# Minibinder design against a cyclic nucleotide-binding domain-containing protein

The target was a cyclic nucleotide-binding domain-containing protein from Euteleostomi.

Target sequence: MQFYNYRWARTRGVDSDLLFSDTPSCMKIELFARIAVNLMKKQRMFTHLSDTFLRHMSTKMKLKSYTPGEYLAMKGDIGTEMFLILHGKVSVKKFGADHKEVVEHLVPGNSYGTVFLIKRMSFPESVIAENYVDILTLSKDDFVEIGSFYPEVMSKLLKRAVHLYGY

Starting binder sequence: SKSKYKRILKLLMNVEDLEDYAEVMELYNEIDYDFEDDEDFSPEEKKKKKKKNKKLEEKVLKKLEKIHAKQ

A model of the two together, with the target as the first chain:
């Protein structure tokens, strides 16, 4: 019962058969946008930004899925996307003060790599799927494209990024 | 123009050096994109702000192009 309810809840948000078979295109876009916008509003980078901007960003987000043990990114890769976790659990491997490996976990509703959208940097750690993982991704290229239509939003966002990530 | 602003964003989002980024952001932050919502500005004042923004954007773009030439 819980597995079927979980799968039903998971697939209802991103079920391709429901999205393409009998739902009008405008309704499918609205459902996808609602899910993505709600997740983005939980991120400190995107709070209190215009709904129009966030909805525009949501139209460019892509669903990606990973099997257990698959790498989402390796340490040293240039960051070109941010990720929003929809389902599953992601491991982020770091080194602690004593040079021992410390594993952090990301769960649904968490994000990774918002800083990659605003500056060029590499992944400081590897990011690995612990189980079956679904994410929404937004590319830097799409972020720049969308941001070019919202200079007032981008100015607010860039000033906020300085505060969040430091000079 | 929108194409100039898009190029500014693309170059700005790909600066590698933190000191270069901070210098550009000081100049970028002089640009005022929020004046459209201010009811105290006349159409003529809004036109002057747009012209000032264009000049500032040209300065920002030139600085960014110089930074990327050395990267």
């Amino acid at each position: 019962m819980q597995f079927y309810n979980y799968r039903w809840a998971r697939t209802r948000g991103v079920d391709s058969d429901l999205l393409f078979s009998d739902t009008p295109s405008c309704m499918k876009i609205e459902l996808f946008a609602r899910i993505a916008v709600n997740l983005m509003k939980k991120q400190r980078m995107f709070t209190h930004l215009s709904d129009t901007f966030l909805r525009h960003m949501s139209t460019k987000m892509k669903l990606k899925s990973y099997t257990p043990g698959e790498y989402l990114a390796m340490k040293g890769d240039i960051g070109t996307e941010m990720f929003l976790i929809l389902h599953g659990k992601v491991s982020v491997k770091k080194f602690g003060a004593d040079h021992k490996e410390v594993v952090e976990h990301l769960v649904p509703g968490n994000s990774y790599g918002t800083v990659f959208l605003i500056k060029r940097m590499s992944f400081p750690e590897s990011v690995i799927a612990e189980n079956y993982v679904d994410i929404l991704t937004l590319s830097k290229d799409d972020f720049v494209e969308i941001g070019s239509f919202y200079p007032e939003v981008m100015s607010k966002l860039l000033k906020r990024a300085v505060h969040l990530y430091g000079y | 123009s929108k194409s100039k602003y898009k190029r500014i964003l693309k170059l700005l989002m790909n600066v590698e050096d933190l000191e270069d980024y901070a210098e550009v952001m000081e100049l970028y932050n002089e640009i005022d994109y929020d004046f459209e919502d201010d009811e105290d500005f006349s159409p003529e004042e809004k036109k002057k702000k747009k012209k000032k923004n264009k000049k500032l954007e040209e300065k920002v773009l030139k600085k960014l192009e110089k930074i990327h030439a050395k990267q």

All structures and changes in binding described here were computed, not measured.

## 1. Mutant L18E

Per the model, binding after L18E moved upward from the starting design, and this mutant became the incumbent. In the binder's second helix, L18 had only grazed target K119, whereas E18 lay against target Y167. Binder M25 also reached target L158, although binder M13 lost a backbone hydrogen bond to target R120. A long polar side chain may have suited this site better than leucine, but no new salt bridge appeared.

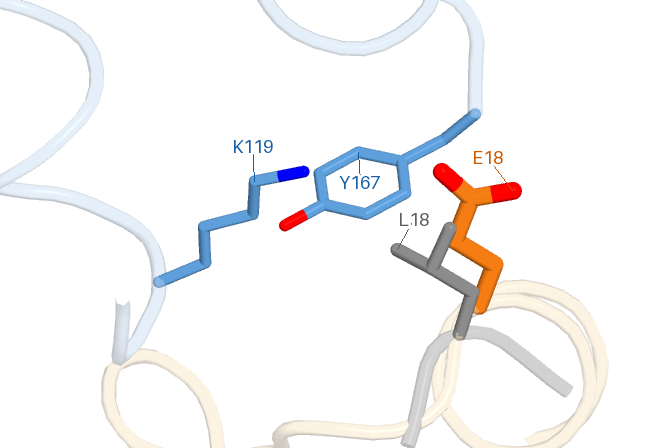
Binder replacement L18E near target K119 and Y167, with the old side chain in gray, the new one in orange and target residues in blue. Here and below, any dashes link polar atoms that lie close in one sampled model; the text follows the consensus of the predictions, so the two can differ.

## 2. Mutant Y5F

With Y5F, the binder was predicted to grip the target less well than the incumbent, which stayed. Y5, in the first helix, rested on target S148 and P151. Phenylalanine kept both contacts and added target M154, so the contacts did not explain the decline. The tyrosine hydroxyl may have suited the partly polar surroundings better than a bare ring.

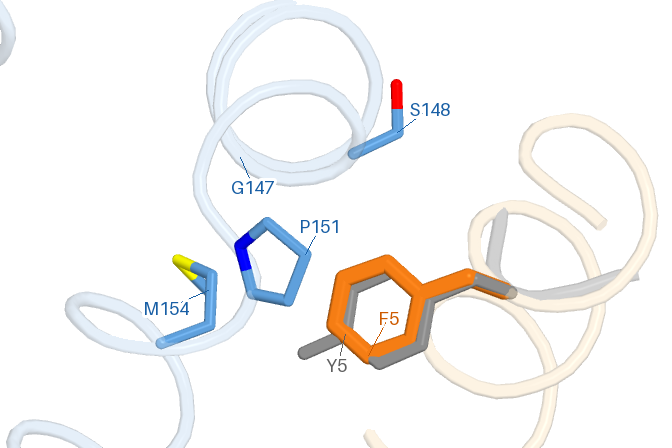
Binder replacement Y5F with target G147, S148, P151 and M154.

## 3. Mutant Y5F, E18A

Y5F combined with E18A was expected to bind more loosely than the incumbent, and neither was kept. F5 again met target S148, P151 and M154. The short A18 only brushed target Y167, while binder V15 gained a backbone hydrogen bond to that residue. Since Y5F had been unfavorable alone, the decline could not be assigned to E18A.

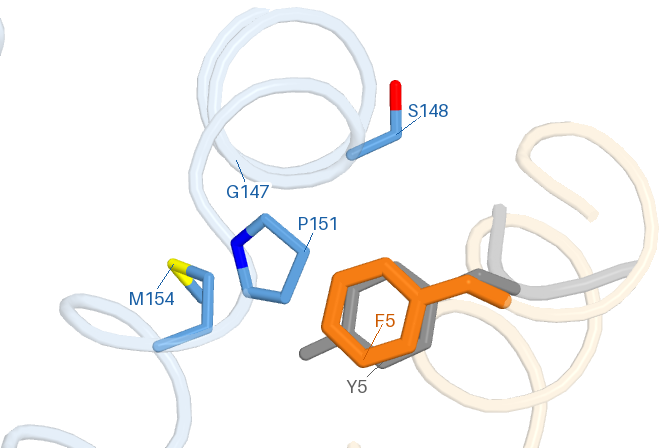
Replacement Y5F in the double mutant, with target G147, S148, P151 and M154.

## 4. Mutant L9T

After L9T, modelled binding fell far below that of the incumbent, which remained in place. L9, in the first helix, sat against target G147, S148 and M154, but threonine reached only S148. Packing also lapsed between binder K2, K6 and L12 and target F149, E145 and L158, respectively.

A new salt bridge from binder K10 to target E145 and a contact from binder M13 to target V144 did not compensate. Threonine, which is shorter, more polar and less suited to helices, probably left a hydrophobic space unfilled.

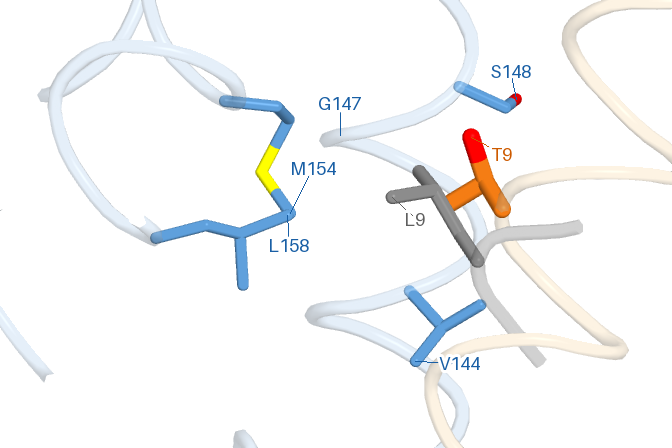
Binder replacement L9T with target V144, G147, S148, M154 and L158.

## 5. Mutant E18Q

With E18Q, the predicted grip was about the same as the incumbent's, and E18 was retained. Glutamine still lay against target Y167 and added a hydrogen bond to the backbone of target G166, while binder K2 lost contact with target F149. That a neutral side chain of similar size did as well suggested that the negative charge was not essential.

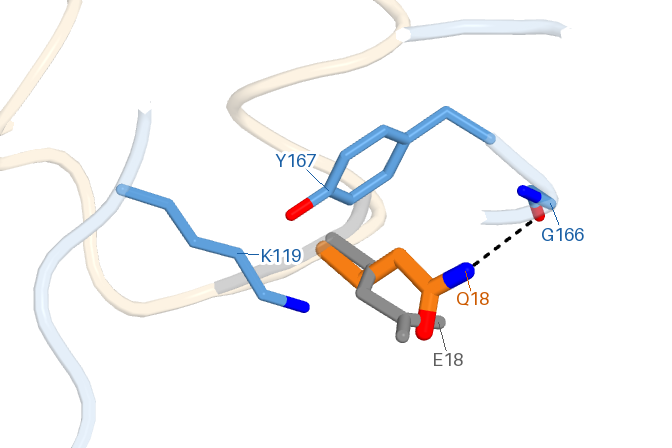
Binder replacement E18Q with target K119, G166 and Y167.

## 6. Mutant E26D

The E26D mutant was computed to bind much like the incumbent and was not adopted. Neither acidic residue at this second-helix position touched the target consistently, so shortening the side chain presumably mattered little. Binder L12 lost its contact with target L158 at no evident cost.

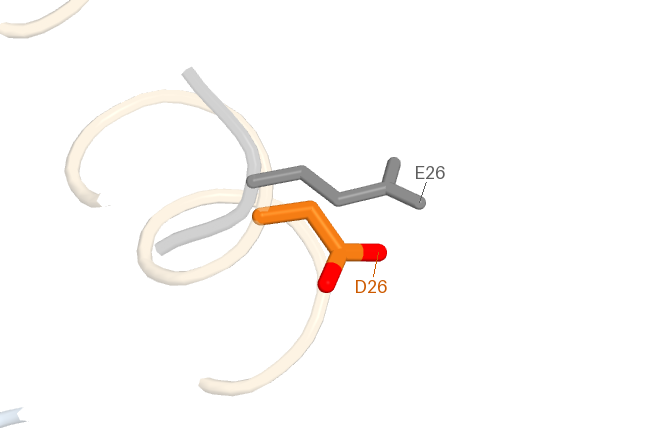
Binder replacement E26D, with no target residue near enough to draw.

## 7. Mutant K6Q, Y28I

Per the model, K6Q together with Y28I moved binding downward, and the incumbent stood. In the first helix, K6 had lain against target E145 and S148 and formed a salt bridge with E145. In the second, Y28 had contacted target S155 and L158 and hydrogen-bonded to S155.

The mutant docked differently, with Q6 skimming target N38 and I28 resting on target L31 and F32. Removing a charge and an aromatic ring together may have undermined the original arrangement, but their effects could not be separated.

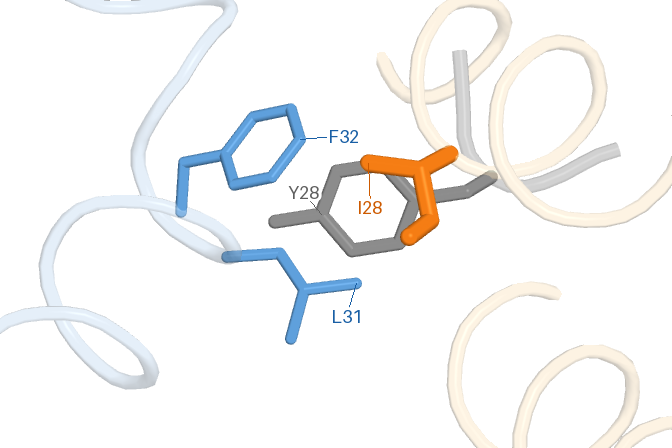
Replacement Y28I with target L31 and F32, the old binder overlaid on the new pose.

## 8. Mutant Y28F

With Y28F, the modelled grip was weaker than the incumbent's, so tyrosine stayed. Phenylalanine remained against target L158 but lost both the hydrogen bond and the packing with target S155. Binder L12 also came away from L158. The hydroxyl probably helped in this background by pairing the ring with the serine.

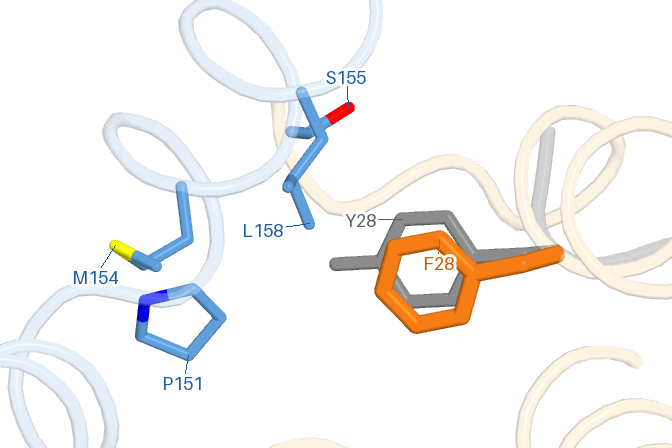
Binder replacement Y28F with target P151, M154, S155 and L158.

## 9. Mutant K2R, M13L

K2R with M13L was predicted to bind more tightly than the incumbent, and both first-helix replacements were carried forward. R2 kept the lysine's contact with target F149 and added target S148. L13 preserved the methionine's packing against target I118 and F143 and its backbone hydrogen bond to target K140, but no longer reached target M154. Binder L12 and M25 lost contact with target L158.

Arginine's broad polar tip may have fitted the target helix better, or the less flexible leucine may have settled more readily into the hydrophobic patch. Neither replacement was tested alone.

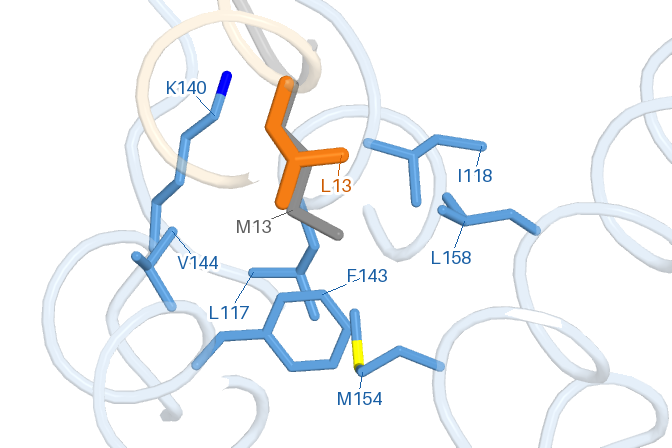
Replacement M13L with target L117, I118, K140, F143, V144, M154 and L158.

## 10. Mutant L9F

After L9F, computed binding dropped steeply, leaving the incumbent unchanged. L9 had contacted target G147 and M154, and the ring also reached target V144, S148 and L158. Binder K10 gained a salt bridge to target E145, binder L13 met V144, and binder Y21 hydrogen-bonded to the backbone of target I118.

However, binder R2 no longer rested on S148, nor binder K6 on E145, and binder Y28 lost its hydrogen bond to target S155. The ring may have crowded the site and shifted its neighbors. Together with L9T, this pointed to a need for a hydrophobic side chain of about leucine's size and shape.

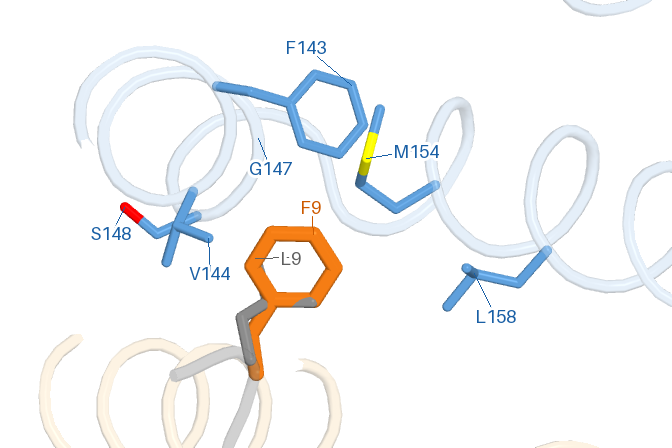
Binder replacement L9F with target F143, V144, G147, S148, M154 and L158.

## 11. Mutant E16P

With E16P, the binder was expected to hold the target about as well as the incumbent, which was kept. E16, in the loop between the first and second helices, lay against target R120 and formed a salt bridge with it. Proline made no lasting contact. The bridge may have been worth little in competition with water, or a stiffer loop may have offset its loss.

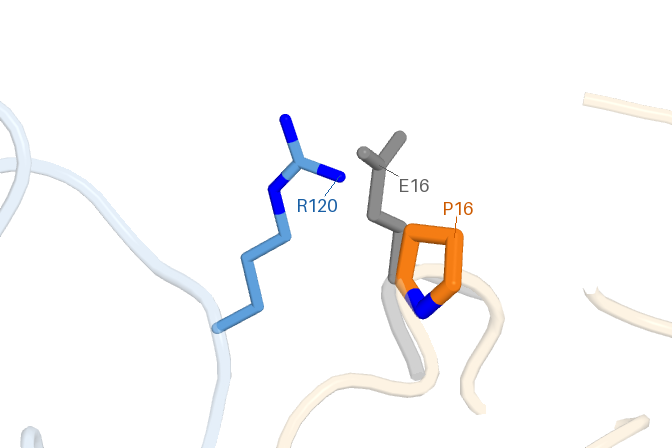
Binder replacement E16P with target R120.

## 12. Mutant Y33V

The Y33V mutant was modelled as binding more loosely than the incumbent and was set aside. Y33, in the loop after the second helix, covered target P151 and E152, while valine touched only E152. Aromatic rings stack well against proline, and losing that arrangement was a plausible cause.

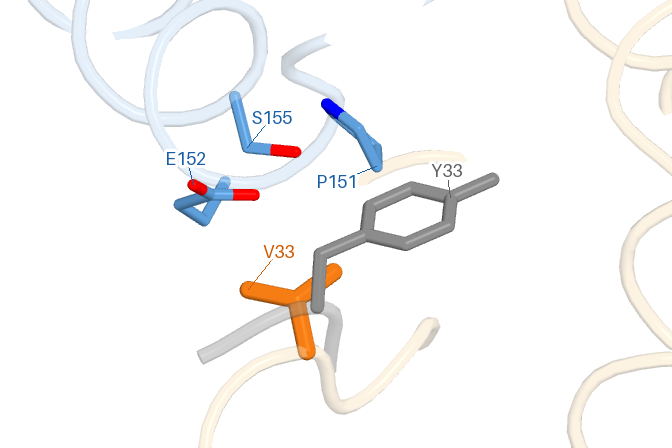
Binder replacement Y33V with target P151, E152 and S155.

## 13. Mutant N29L

Per the model, binding after N29L moved upward, making this mutant the incumbent. N29, in the second helix, had touched target K159, and leucine added target L158. Binder L13 also reached L158, while binder Y21 gained contact with target K119 and a hydrogen bond to the backbone of target I118.

Leucine probably suited the nonpolar surface of L158 and the lysine's hydrocarbon stem, and it favors helices more than asparagine does. Binder Y28 lost its hydrogen bond and packing with target S155, so the cost suggested by Y28F could evidently be outweighed.

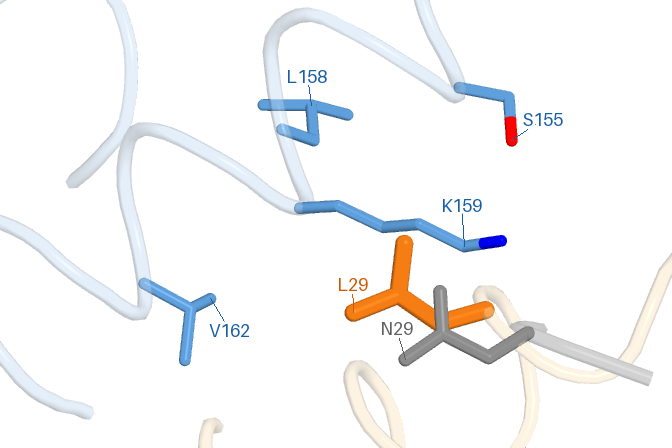
Binder replacement N29L with target S155, L158, K159 and V162.

## 14. Mutant Y21H

With Y21H, the predicted grip roughly matched the incumbent's, and Y21 remained. At this second-helix position, histidine reproduced the hydrogen bond to the backbone of target I118 and the contacts with target K119 and Y167. Either ring could donate a hydrogen bond, which probably explained the tolerance.

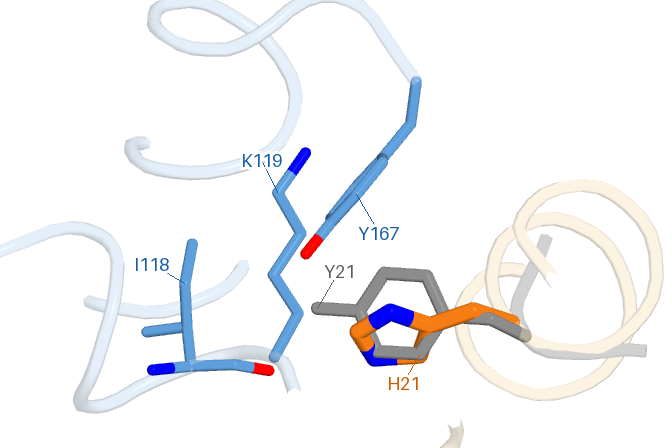
Binder replacement Y21H with target I118, K119 and Y167.

## 15. Mutant K6Q, Y33S

K6Q with Y33S was computed to bind more weakly than the incumbent, and neither was carried forward. Q6 still touched target S148 but lost the packing and salt bridge with target E145, and binder R2 lost its own bridge to E145. S33, like valine before it, kept target E152 but not P151. Either the lost charge pairing or the uncovered proline could have been responsible.

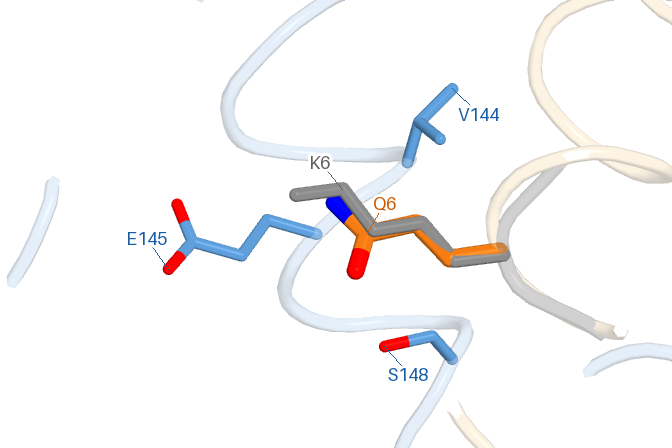
Replacement K6Q with target V144, E145 and S148.

## 16. Mutant L13N, E57T

After L13N and E57T, modelled binding declined, and the incumbent was retained. L13 had nestled against target I118, F143 and L158, with a backbone hydrogen bond to target K140. The mutant bound in another orientation, where N13 made a backbone hydrogen bond to target H87 and a hydrogen bond to target N131.

Position 57, in the third helix, had no persistent target contact before or after. Placing a polar amide at a hydrophobic patch was therefore the likelier cause, although it was not isolated.

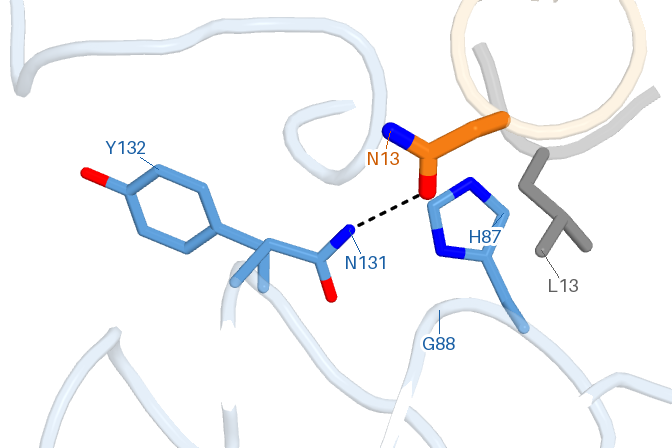
Replacement L13N with target H87, G88, N131 and Y132, the old binder overlaid on the new pose.

## 17. Mutant K10D

With K10D, the expected grip was about the same, and the incumbent stayed. Both side chains at this first-helix position only grazed target V144, and binder L9 lost contact with target G147. Tolerance of a charge reversal suggested that position 10 was peripheral.

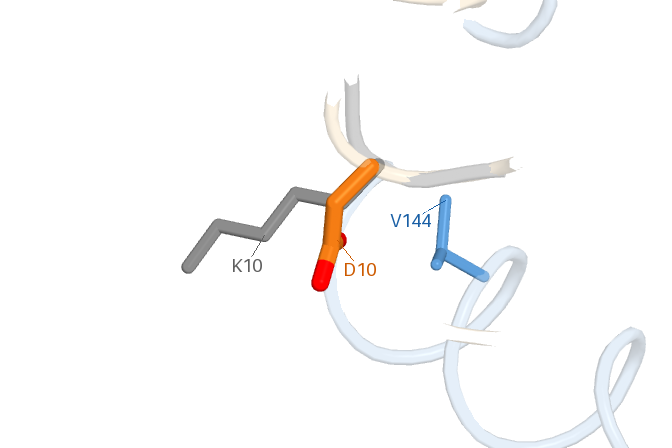
Binder replacement K10D with target V144.

## The final design and what the target favors

The best design was mutant 13, carrying K2R, M13L, L18E and N29L. It was predicted to bind far better than the starting design, and its interface was modelled with confidence.

Final binder sequence: SRSKYKRILKLLLNVEDEEDYAEVMELYLEIDYDFEDDEDFSPEEKKKKKKKNKKLEEKVLKKLEKIHAKQ

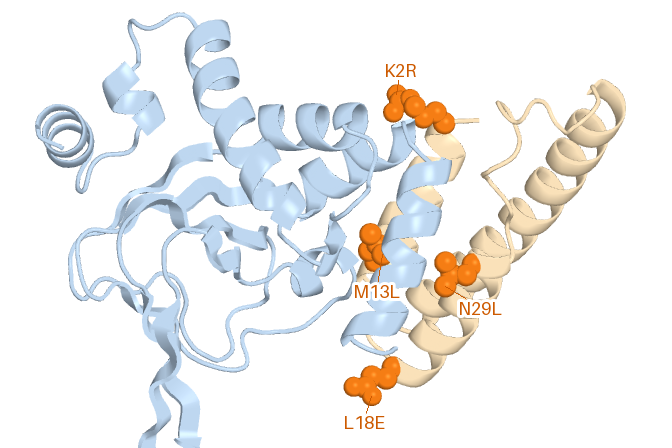
The final complex, with the target in pale blue, the binder in pale orange and side chains that differ from the start as orange spheres.

The predictions favored a hydrophobic center made of binder leucines: L9 against target G147 and M154, L13 against target I118, F143 and L158, and L29 against target L158 and K159. Position 9 was the most sensitive, with both threonine and phenylalanine faring far worse.

Around that center, the model favored binder tyrosines: Y5 and Y33 at target P151, and Y28 at target L158. Binder position 21 accepted tyrosine or histidine beside the backbone of target I118. Basic residues at binder positions 2 and 6 paired with target E145, although their individual contributions were never isolated. Position 18 did well with glutamate or glutamine, even though E18 was not among the final contacts, while positions 10, 16 and 26 tolerated the replacements tried.

The predictions argued against resizing L9, shrinking Y33 or removing the hydroxyl from Y5, and less firmly against altering Y28, neutralizing K6 or making position 13 polar. Added contacts alone did not ensure better predicted binding: the target favored side chains that matched each site in size and polarity.